# Side-chain swaps in a minibinder against FliW

The target is the flagellar assembly factor FliW from Paenibacillus. Its binding site combines a strand at the C-terminus, a neighboring hydrophobic surface and a partly acidic loop.

Target sequence: MILETTRFGQYEYQAEDVLHFENGIPGFKDHREFLLIEDNESPFMYLQSIKDGGLAFIVVSPFDFFPEYEFELNDLIKSELDIKSESDLRILNIISVRDELASATINLAAPVVVNVRMKQGTQYILADGSYSIRQPLFSPIIGSRRA

Starting minibinder, 90 residues: VEFILNMMQGKFYLTMLFDDGRLVAYQVEIPEKLYSQVDEILEKLEKAVINDLFNEPVVVDGVRYLRARLKLKDKDGEIQEITILRKLIQ

Backbone model:
């Protein structure tokens, strides 16, 4: 199958590559099928909508940037995603780049939780409020350039 | 292209945002003697990326990379070596 994407051009995928978000993602509830596009040269990945080739969320493993990041999944989410062991889980957090790379932020308050075995995901909003929705991603910055 | 040099978990990374919106990050190794010369380091790293100087395959802890080794003179006049690693697609 081939998806026409703004970022990657024509992207070939198989049915088993599709991640299902039964209720979409907050703000994008009519987008229920996504591809996780990985670049082995980079920690940055893309959660690409199949419905809209112009819509992709930039995601990272939060643990690569914040090794002490942790949270509990409640029993409802574990049941919703059919999570049976830790090996089922993949955690991805959405980053935002607005004006410039140096001010990029990551939403640590609402990780995207994926069962890689069942190909099901949801954005899980953390209840305790200890993590920011706009955490600076590149802190500290040592230097920057534009070319 | 925008370039950012930052440290995560004790390691340096060069992160790039290309004009088409792609984000890429490469691991960088910087000797302590060069820490005060950030602008010169960034210039060398920029040139390595733009000129695609990644021509040396290496394996580090079981992970495959292409390496570029860049020379820069420190404040004492001694030549130091900066290493930048591009992770290879499996």

All structures and outcomes here are predictions, with no binding measurements behind them.

In the starting model, the binder's first strand pairs with the target's terminal strand, Ile142 to Ala147, and its first helix lies alongside. The binder's first three strands cover target Phe44, Leu101 and Phe138, while its C-terminal end approaches target Asn40 and Glu41. Each design is built on and compared with the baseline, the best sequence up to that point.

## The interface rim and the first and third strands

Design 1 swaps binder Glu43 to Asp and Lys87 to His, and predicted stability is about unchanged. Before and after, position 43 only grazes target Arg145, and position 87 only grazes target Asn40 and Glu41. The backbone of binder Asp39 gains a hydrogen bond to target Arg145, while binder Gln9, Arg86 and Ile89 lose some packing. Neither swap is kept.

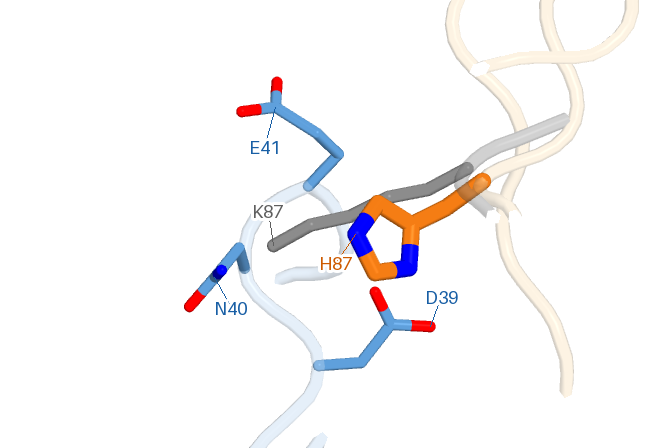
Binder Lys87 to His near target Asn40 and Glu41, with the old binder laid onto the new pose, the old side chain gray, the new one orange and target residues blue. Throughout, dashed lines are the polar contacts of just the one model drawn; a bond that most other predictions lack is treated as absent in the text.

Design 2, binder Leu5 to Thr, is predicted to destabilize the complex and is dropped. Leu5 forms backbone hydrogen bonds with target Ile142 and Gly143 and rests its side chain against Ile142. The variant has no reliable pose, but a shorter side chain that branches next to the backbone may cover that isoleucine poorly.

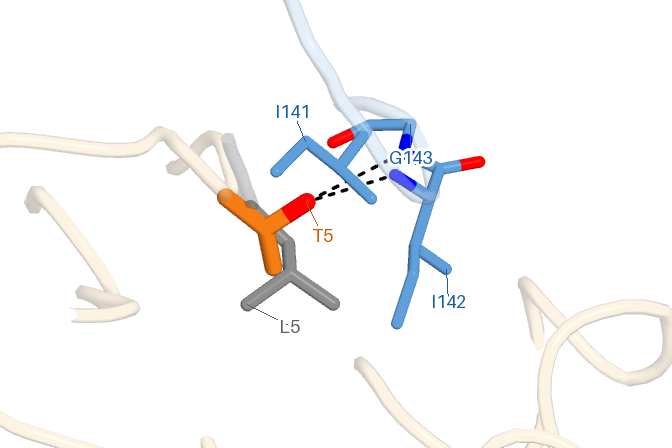
Binder Leu5 to Thr beside target Ile141, Ile142 and Gly143.

In design 3, binder Glu2 to Asp makes little difference to predicted stability. The shorter acid keeps the salt bridge to target Arg146 and the hydrogen bond to the backbone of target Leu101. It gives up both packing and a close approach of like charges at target Glu100, changes that may offset each other. The baseline retains Glu2.

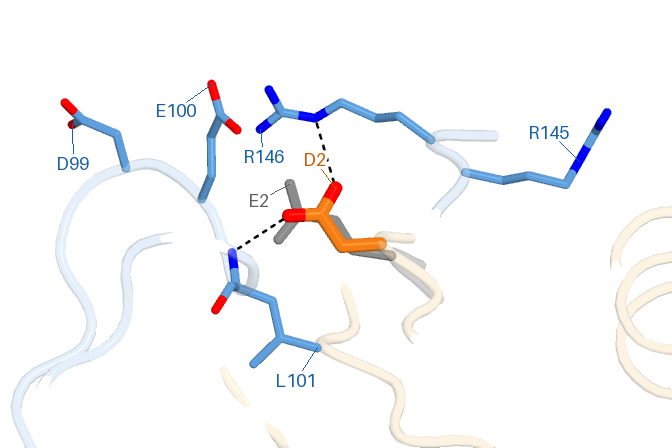
Binder Glu2 to Asp with target Glu100, Leu101 and Arg146.

Binder Ala25 to Lys, design 4, is predicted to destabilize the complex strongly. Ala25 sits against target Pro43, and the variant cannot be placed with confidence. With target Phe44 and Phe65 nearby, a plausible cause is the cost of bringing a charge onto a nonpolar surface. The swap is discarded.

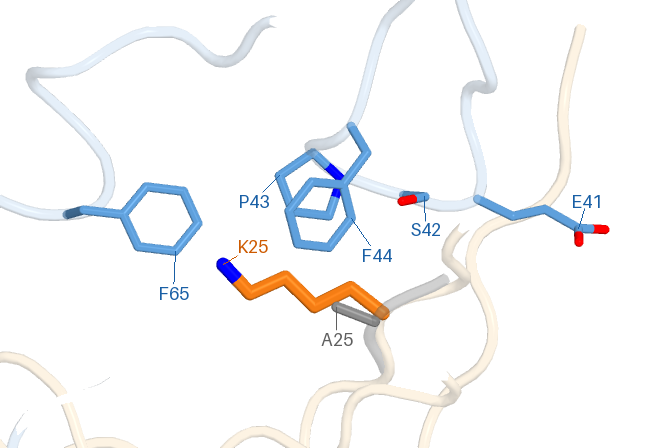
Binder Ala25 to Lys, laid onto the earlier design's pose, near target Pro43, Phe44 and Phe65.

Design 5 combines binder Leu5 to Met, Tyr26 to Phe and Glu43 to Arg, and is predicted to be roughly neutral. Met5 preserves the strand pairing and the contact with target Ile142. Position 26 loses only a marginal touch on target Glu41. Arg43 now leans on target Arg145, though this brings positive charges together. The baseline stays.

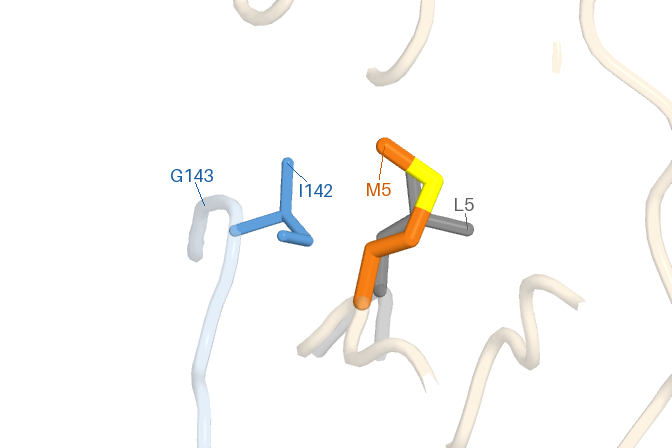
Binder Leu5 to Met beside target Ile142 and Gly143.

Design 6 takes binder Glu43 to Ser and Leu88 to Thr, leaving predicted stability much the same. Position 43 still only skims target Arg145, and position 88 loses a faint contact with target Asn40. Acidic, basic and small polar residues have now all appeared at 43 in neutral designs, suggesting a permissive position. Neither swap carries forward.

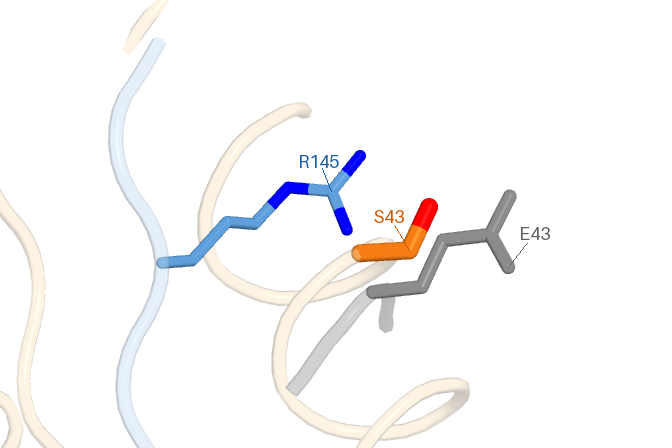
Binder Glu43 to Ser near target Arg145.

With binder Leu5 to Val, design 7 is predicted to destabilize the complex severely and is set aside. No dependable pose shows what becomes of the pairing with target Ile142 and Gly143. Valine is nonpolar but shares threonine's short, beta-branched shape, whereas leucine and methionine extend farther. Reach and shape therefore seem to matter here beyond hydrophobicity alone.

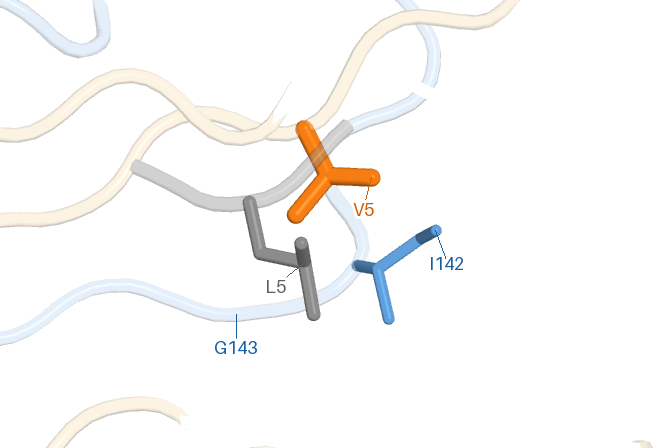
Binder Leu5 to Val, laid onto the earlier design's pose, beside target Ile142 and Gly143.

Design 8 changes binder Leu23 to Tyr, which is predicted to destabilize the complex. Leu23 nestles against target Phe44 and Ile58 while its backbone hydrogen-bonds to target Ser42 and Tyr46. The variant's placement is uncertain, but a rigid ring ending in a hydroxyl may be too bulky or too polar for this patch. Leucine stays.

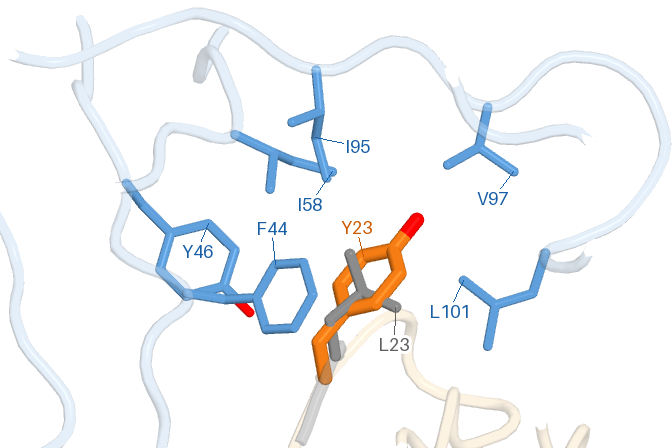
Binder Leu23 to Tyr among target Phe44, Tyr46, Ile58 and Leu101.

Design 9 changes binder Val24 to Met, which is predicted to stabilize the complex. Valine barely reaches target Glu41, Ser42 and Phe44, whereas methionine lies against Glu41. Its longer, flexible chain probably fills space along this loop. Elsewhere, binder Phe3, Met7 and Met8 gain packing with target Ala147, Pro140 and Asp64, respectively. Met24 joins the baseline.

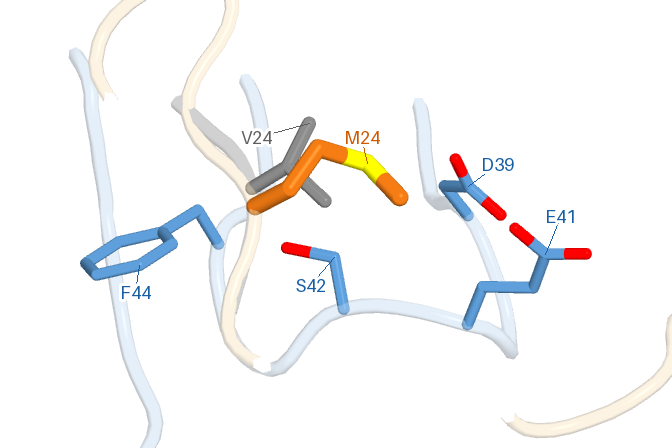
Binder Val24 to Met near target Glu41, Ser42 and Phe44.

## Around target Phe138 and the terminal strand

In design 10, binder Ile4 to Val is predicted to stabilize the complex and is carried forward. Both residues contact target Leu101, Ala102 and Phe138, but valine trades a contact with target Ser144 for one with Ile141. The slightly smaller side chain may seat better in this hydrophobic cluster, even though binder Met7 and Met8 lose some packing.

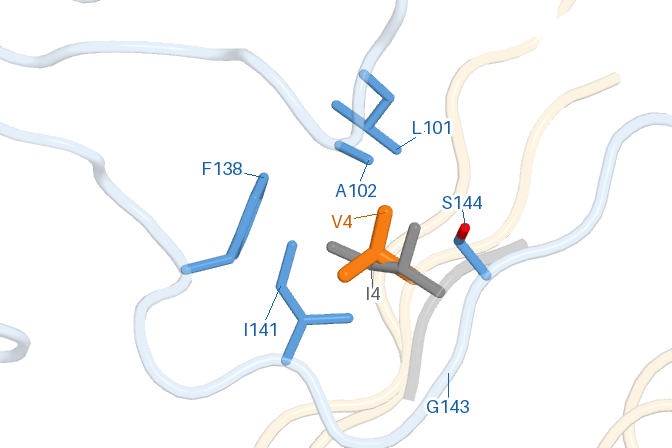
Binder Ile4 to Val among target Leu101, Ala102, Phe138, Ile141 and Ser144.

Design 11 pairs binder Asn6 to Leu with Ile89 to Pro, and together they are predicted to destabilize the complex greatly. Leu6 still touches target Phe138, while position 89 slips from packing against target Glu41 to a glancing contact. Binder Phe3 and Leu23 even gain packing, so the contacts do not explain a loss this large. Neither swap can be singled out, and both are dropped.

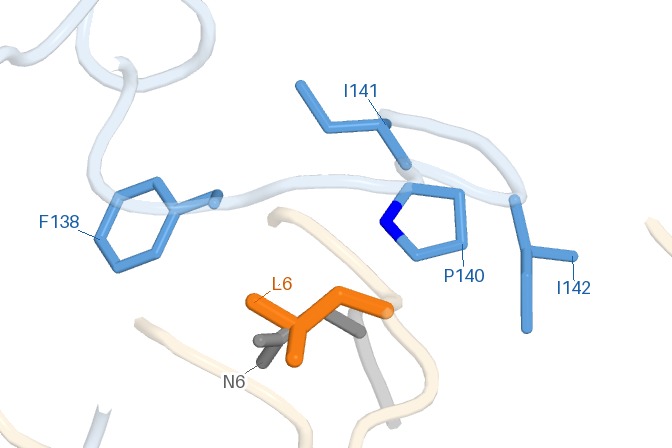
Binder Asn6 to Leu near target Phe138, Pro140 and Ile141.

Binder Val4 to Thr, design 12, is predicted to destabilize the complex sharply. Threonine keeps the contact with target Leu101 but loses Ala102, Phe138 and Ile141. Because the two side chains are nearly the same size, the likely cause is the hydroxyl that replaces a methyl group in nonpolar surroundings. Val4 remains.

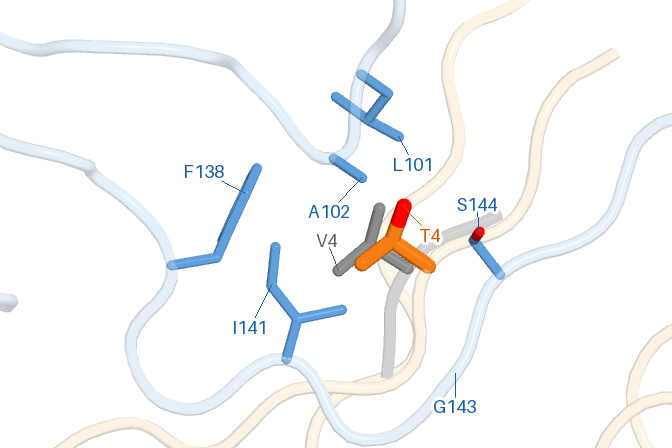
Binder Val4 to Thr among target Leu101, Ala102, Phe138 and Ile141.

Design 13 swaps binder Asn6 to Ile, Glu46 to Ile and Lys87 to Asn, a set predicted to destabilize the complex strongly. Ile6 stays against target Phe138 and Asn87 gains packing with target Glu41, but Ile46 cannot keep the salt bridge to target Arg145. Binder Thr15 also loses contact with target Leu101 and Phe138. The missing charge pair or another hydrophobic residue at position 6 could be responsible. The baseline is unchanged.

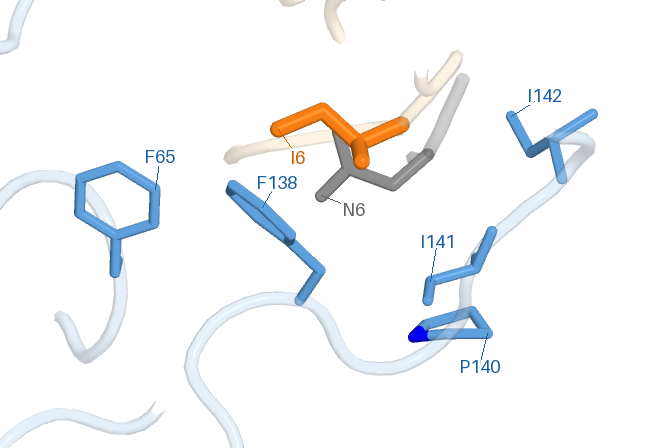
Binder Asn6 to Ile near target Phe65, Phe138 and Pro140.

Design 14, binder Leu42 to Arg, is predicted to destabilize the complex and is not kept. From the helix, Leu42 covers target Gly143, Ser144 and Arg145. Arginine makes no lasting contact there, perhaps because target Arg145 repels it. Binder Glu2 also loses its salt bridge to target Arg146, and binder Leu5 its backbone hydrogen bond to target Ile142.

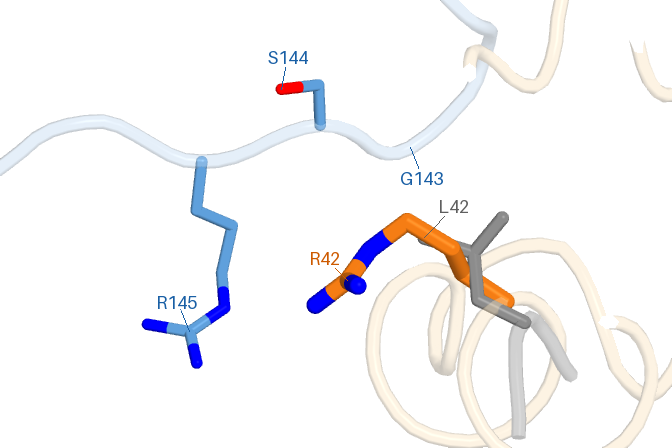
Binder Leu42 to Arg beside target Gly143, Ser144 and Arg145.

## The target's Glu41 loop and the binder's sheet

Design 15 brings together binder Asn6 to Ser, Ala25 to Met and Arg86 to His, and is predicted to stabilize the complex. Met25 extends beyond target Pro43 to Phe44 and Phe65, offering those rings a long side chain without lysine's charge. His86 packs against and hydrogen-bonds to target Glu41, which the baseline's Arg86 scarcely touches. Ser6 keeps the contact with target Phe138. The new contacts plausibly help, though no swap is tested alone. All three enter the baseline.

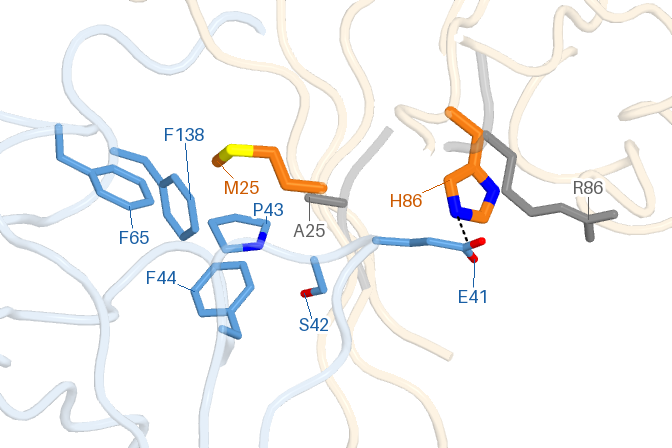
Binder Ala25 to Met and Arg86 to His with target Glu41, Pro43, Phe44 and Phe65.

Design 16 reverses a charge, binder Glu2 to Lys, and predicted stability holds about level. The salt bridge to target Arg146 disappears, but packing with target Leu101 and Arg146 persists, and the hydrogen bond moves from the backbone of target Leu101 to that of Asp99. This salt bridge appears dispensable. The baseline keeps Glu2.

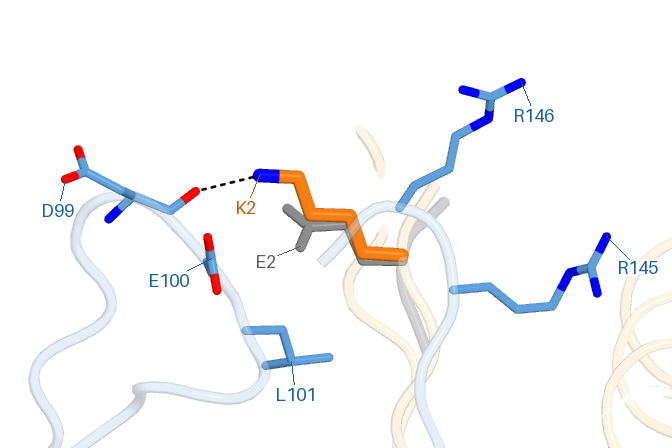
Binder Glu2 to Lys with target Asp99, Leu101 and Arg146.

In design 17, binder Glu2 to Tyr, Met8 to Ile and Gly21 to Ala are predicted to destabilize the complex severely. In the baseline, Glu2 lies against target Leu101 and Arg146, Met8 touches target Phe65, and the Gly21 backbone hydrogen-bonds to target Arg7. Alanine might strain a backbone shape that suits glycine, or isoleucine might lack methionine's reach, but without a trustworthy pose the cause stays open. None is retained.

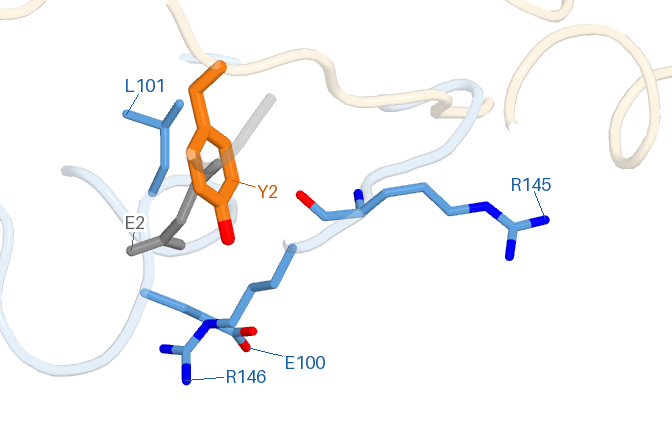
Binder Glu2 to Tyr, laid onto the earlier design's pose, near target Glu100, Leu101 and Arg146.

Design 18 returns binder Ser6 to Asn and swaps Ile89 to Pro, a pair predicted to stabilize the complex. Position 6 stays on target Phe138, position 89 shifts from target Asn40 to Glu41, and binder Glu2 loses its salt bridge. These contacts do not clearly account for the gain. Pro89 also appears in design 11, which points toward Leu6 as the liability there, although the backgrounds differ. Both swaps join the baseline.

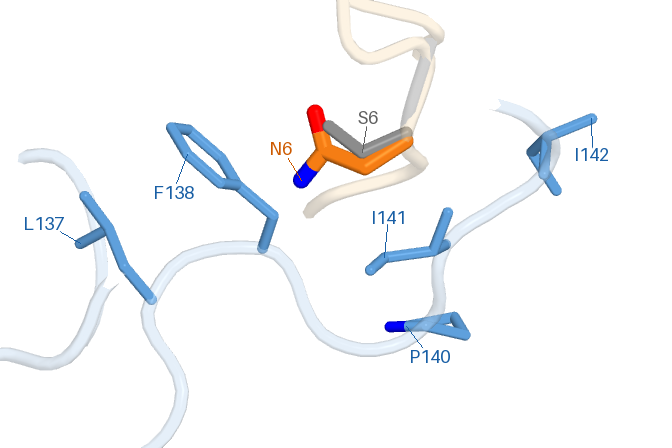
Binder Ser6 to Asn near target Leu137, Phe138 and Pro140.

Design 19 takes binder Phe3 to Pro and Leu23 to Phe, and is predicted to destabilize the complex greatly. Pro3 keeps a backbone hydrogen bond with target Arg145, but binder Val1 loses its pairing with target Ala147. Phe23 retains leucine's contacts and adds packing with target Tyr46 and Val97. Proline, which lacks an amide hydrogen, may fray the strand, and the ring at 23 may crowd its patch, as suspected for tyrosine. Both swaps are dropped.

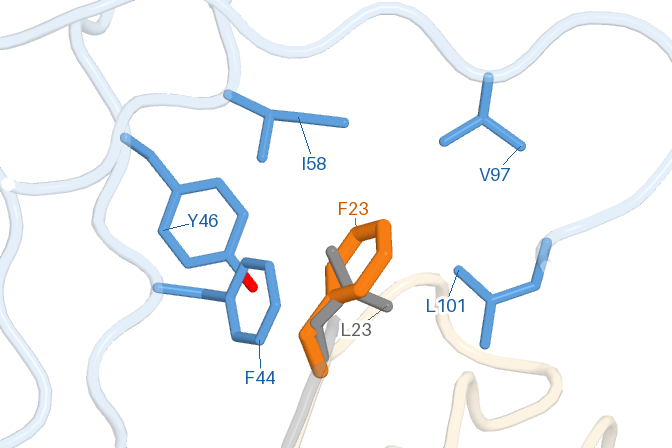
Binder Leu23 to Phe among target Phe44, Tyr46, Ile58, Val97 and Leu101.

## The interface as a whole

Design 18 is the best of the series, with a confidently modelled interface and a complex predicted to be far more stable than the starting one. It carries binder Ile4 to Val, Val24 to Met, Ala25 to Met, Arg86 to His and Ile89 to Pro, with the original Asn at position 6.

Final sequence: VEFVLNMMQGKFYLTMLFDDGRLMMYQVEIPEKLYSQVDEILEKLEKAVINDLFNEPVVVDGVRYLRARLKLKDKDGEIQEITILHKLPQ

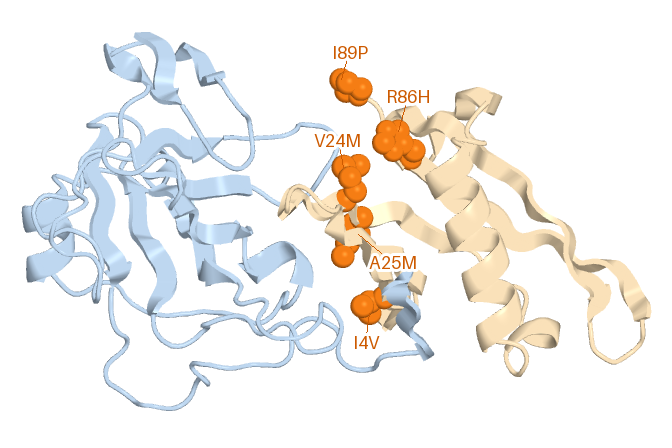
The whole final complex, with the target pale blue, the binder pale orange and the side chains that differ from the start as orange spheres.

The predictions favor a binder whose first strand pairs along FliW's terminal strand and supports that pairing with well-fitted nonpolar side chains. At binder position 4, valine suits the cluster around target Leu101 and Phe138 better than isoleucine and far better than threonine. Position 5 favors leucine or methionine over short, beta-branched residues. Position 6 appears to prefer a small polar residue such as asparagine, though it changes only alongside other swaps. On the helix, the favored arrangement keeps binder Leu42 over the target strand and Glu46 paired with target Arg145.

On the binder's third strand, the predictions favor Leu23 against target Phe44 and Ile58, and Met24 along the target's Glu41 loop. Binder Met25 on the neighboring aromatic surface, and His86 and Pro89 beside target Glu41, are supported as parts of combinations. Binder positions 2 and 43 tolerate either charge.

The predictions argue against threonine at binder position 4, threonine or valine at 5, an aromatic ring at 23, and positive charge at 25 or 42. Proline at 3, leucine or isoleucine at 6, and loss of the acid at 46 are also suspect, with less certainty because none is tested alone.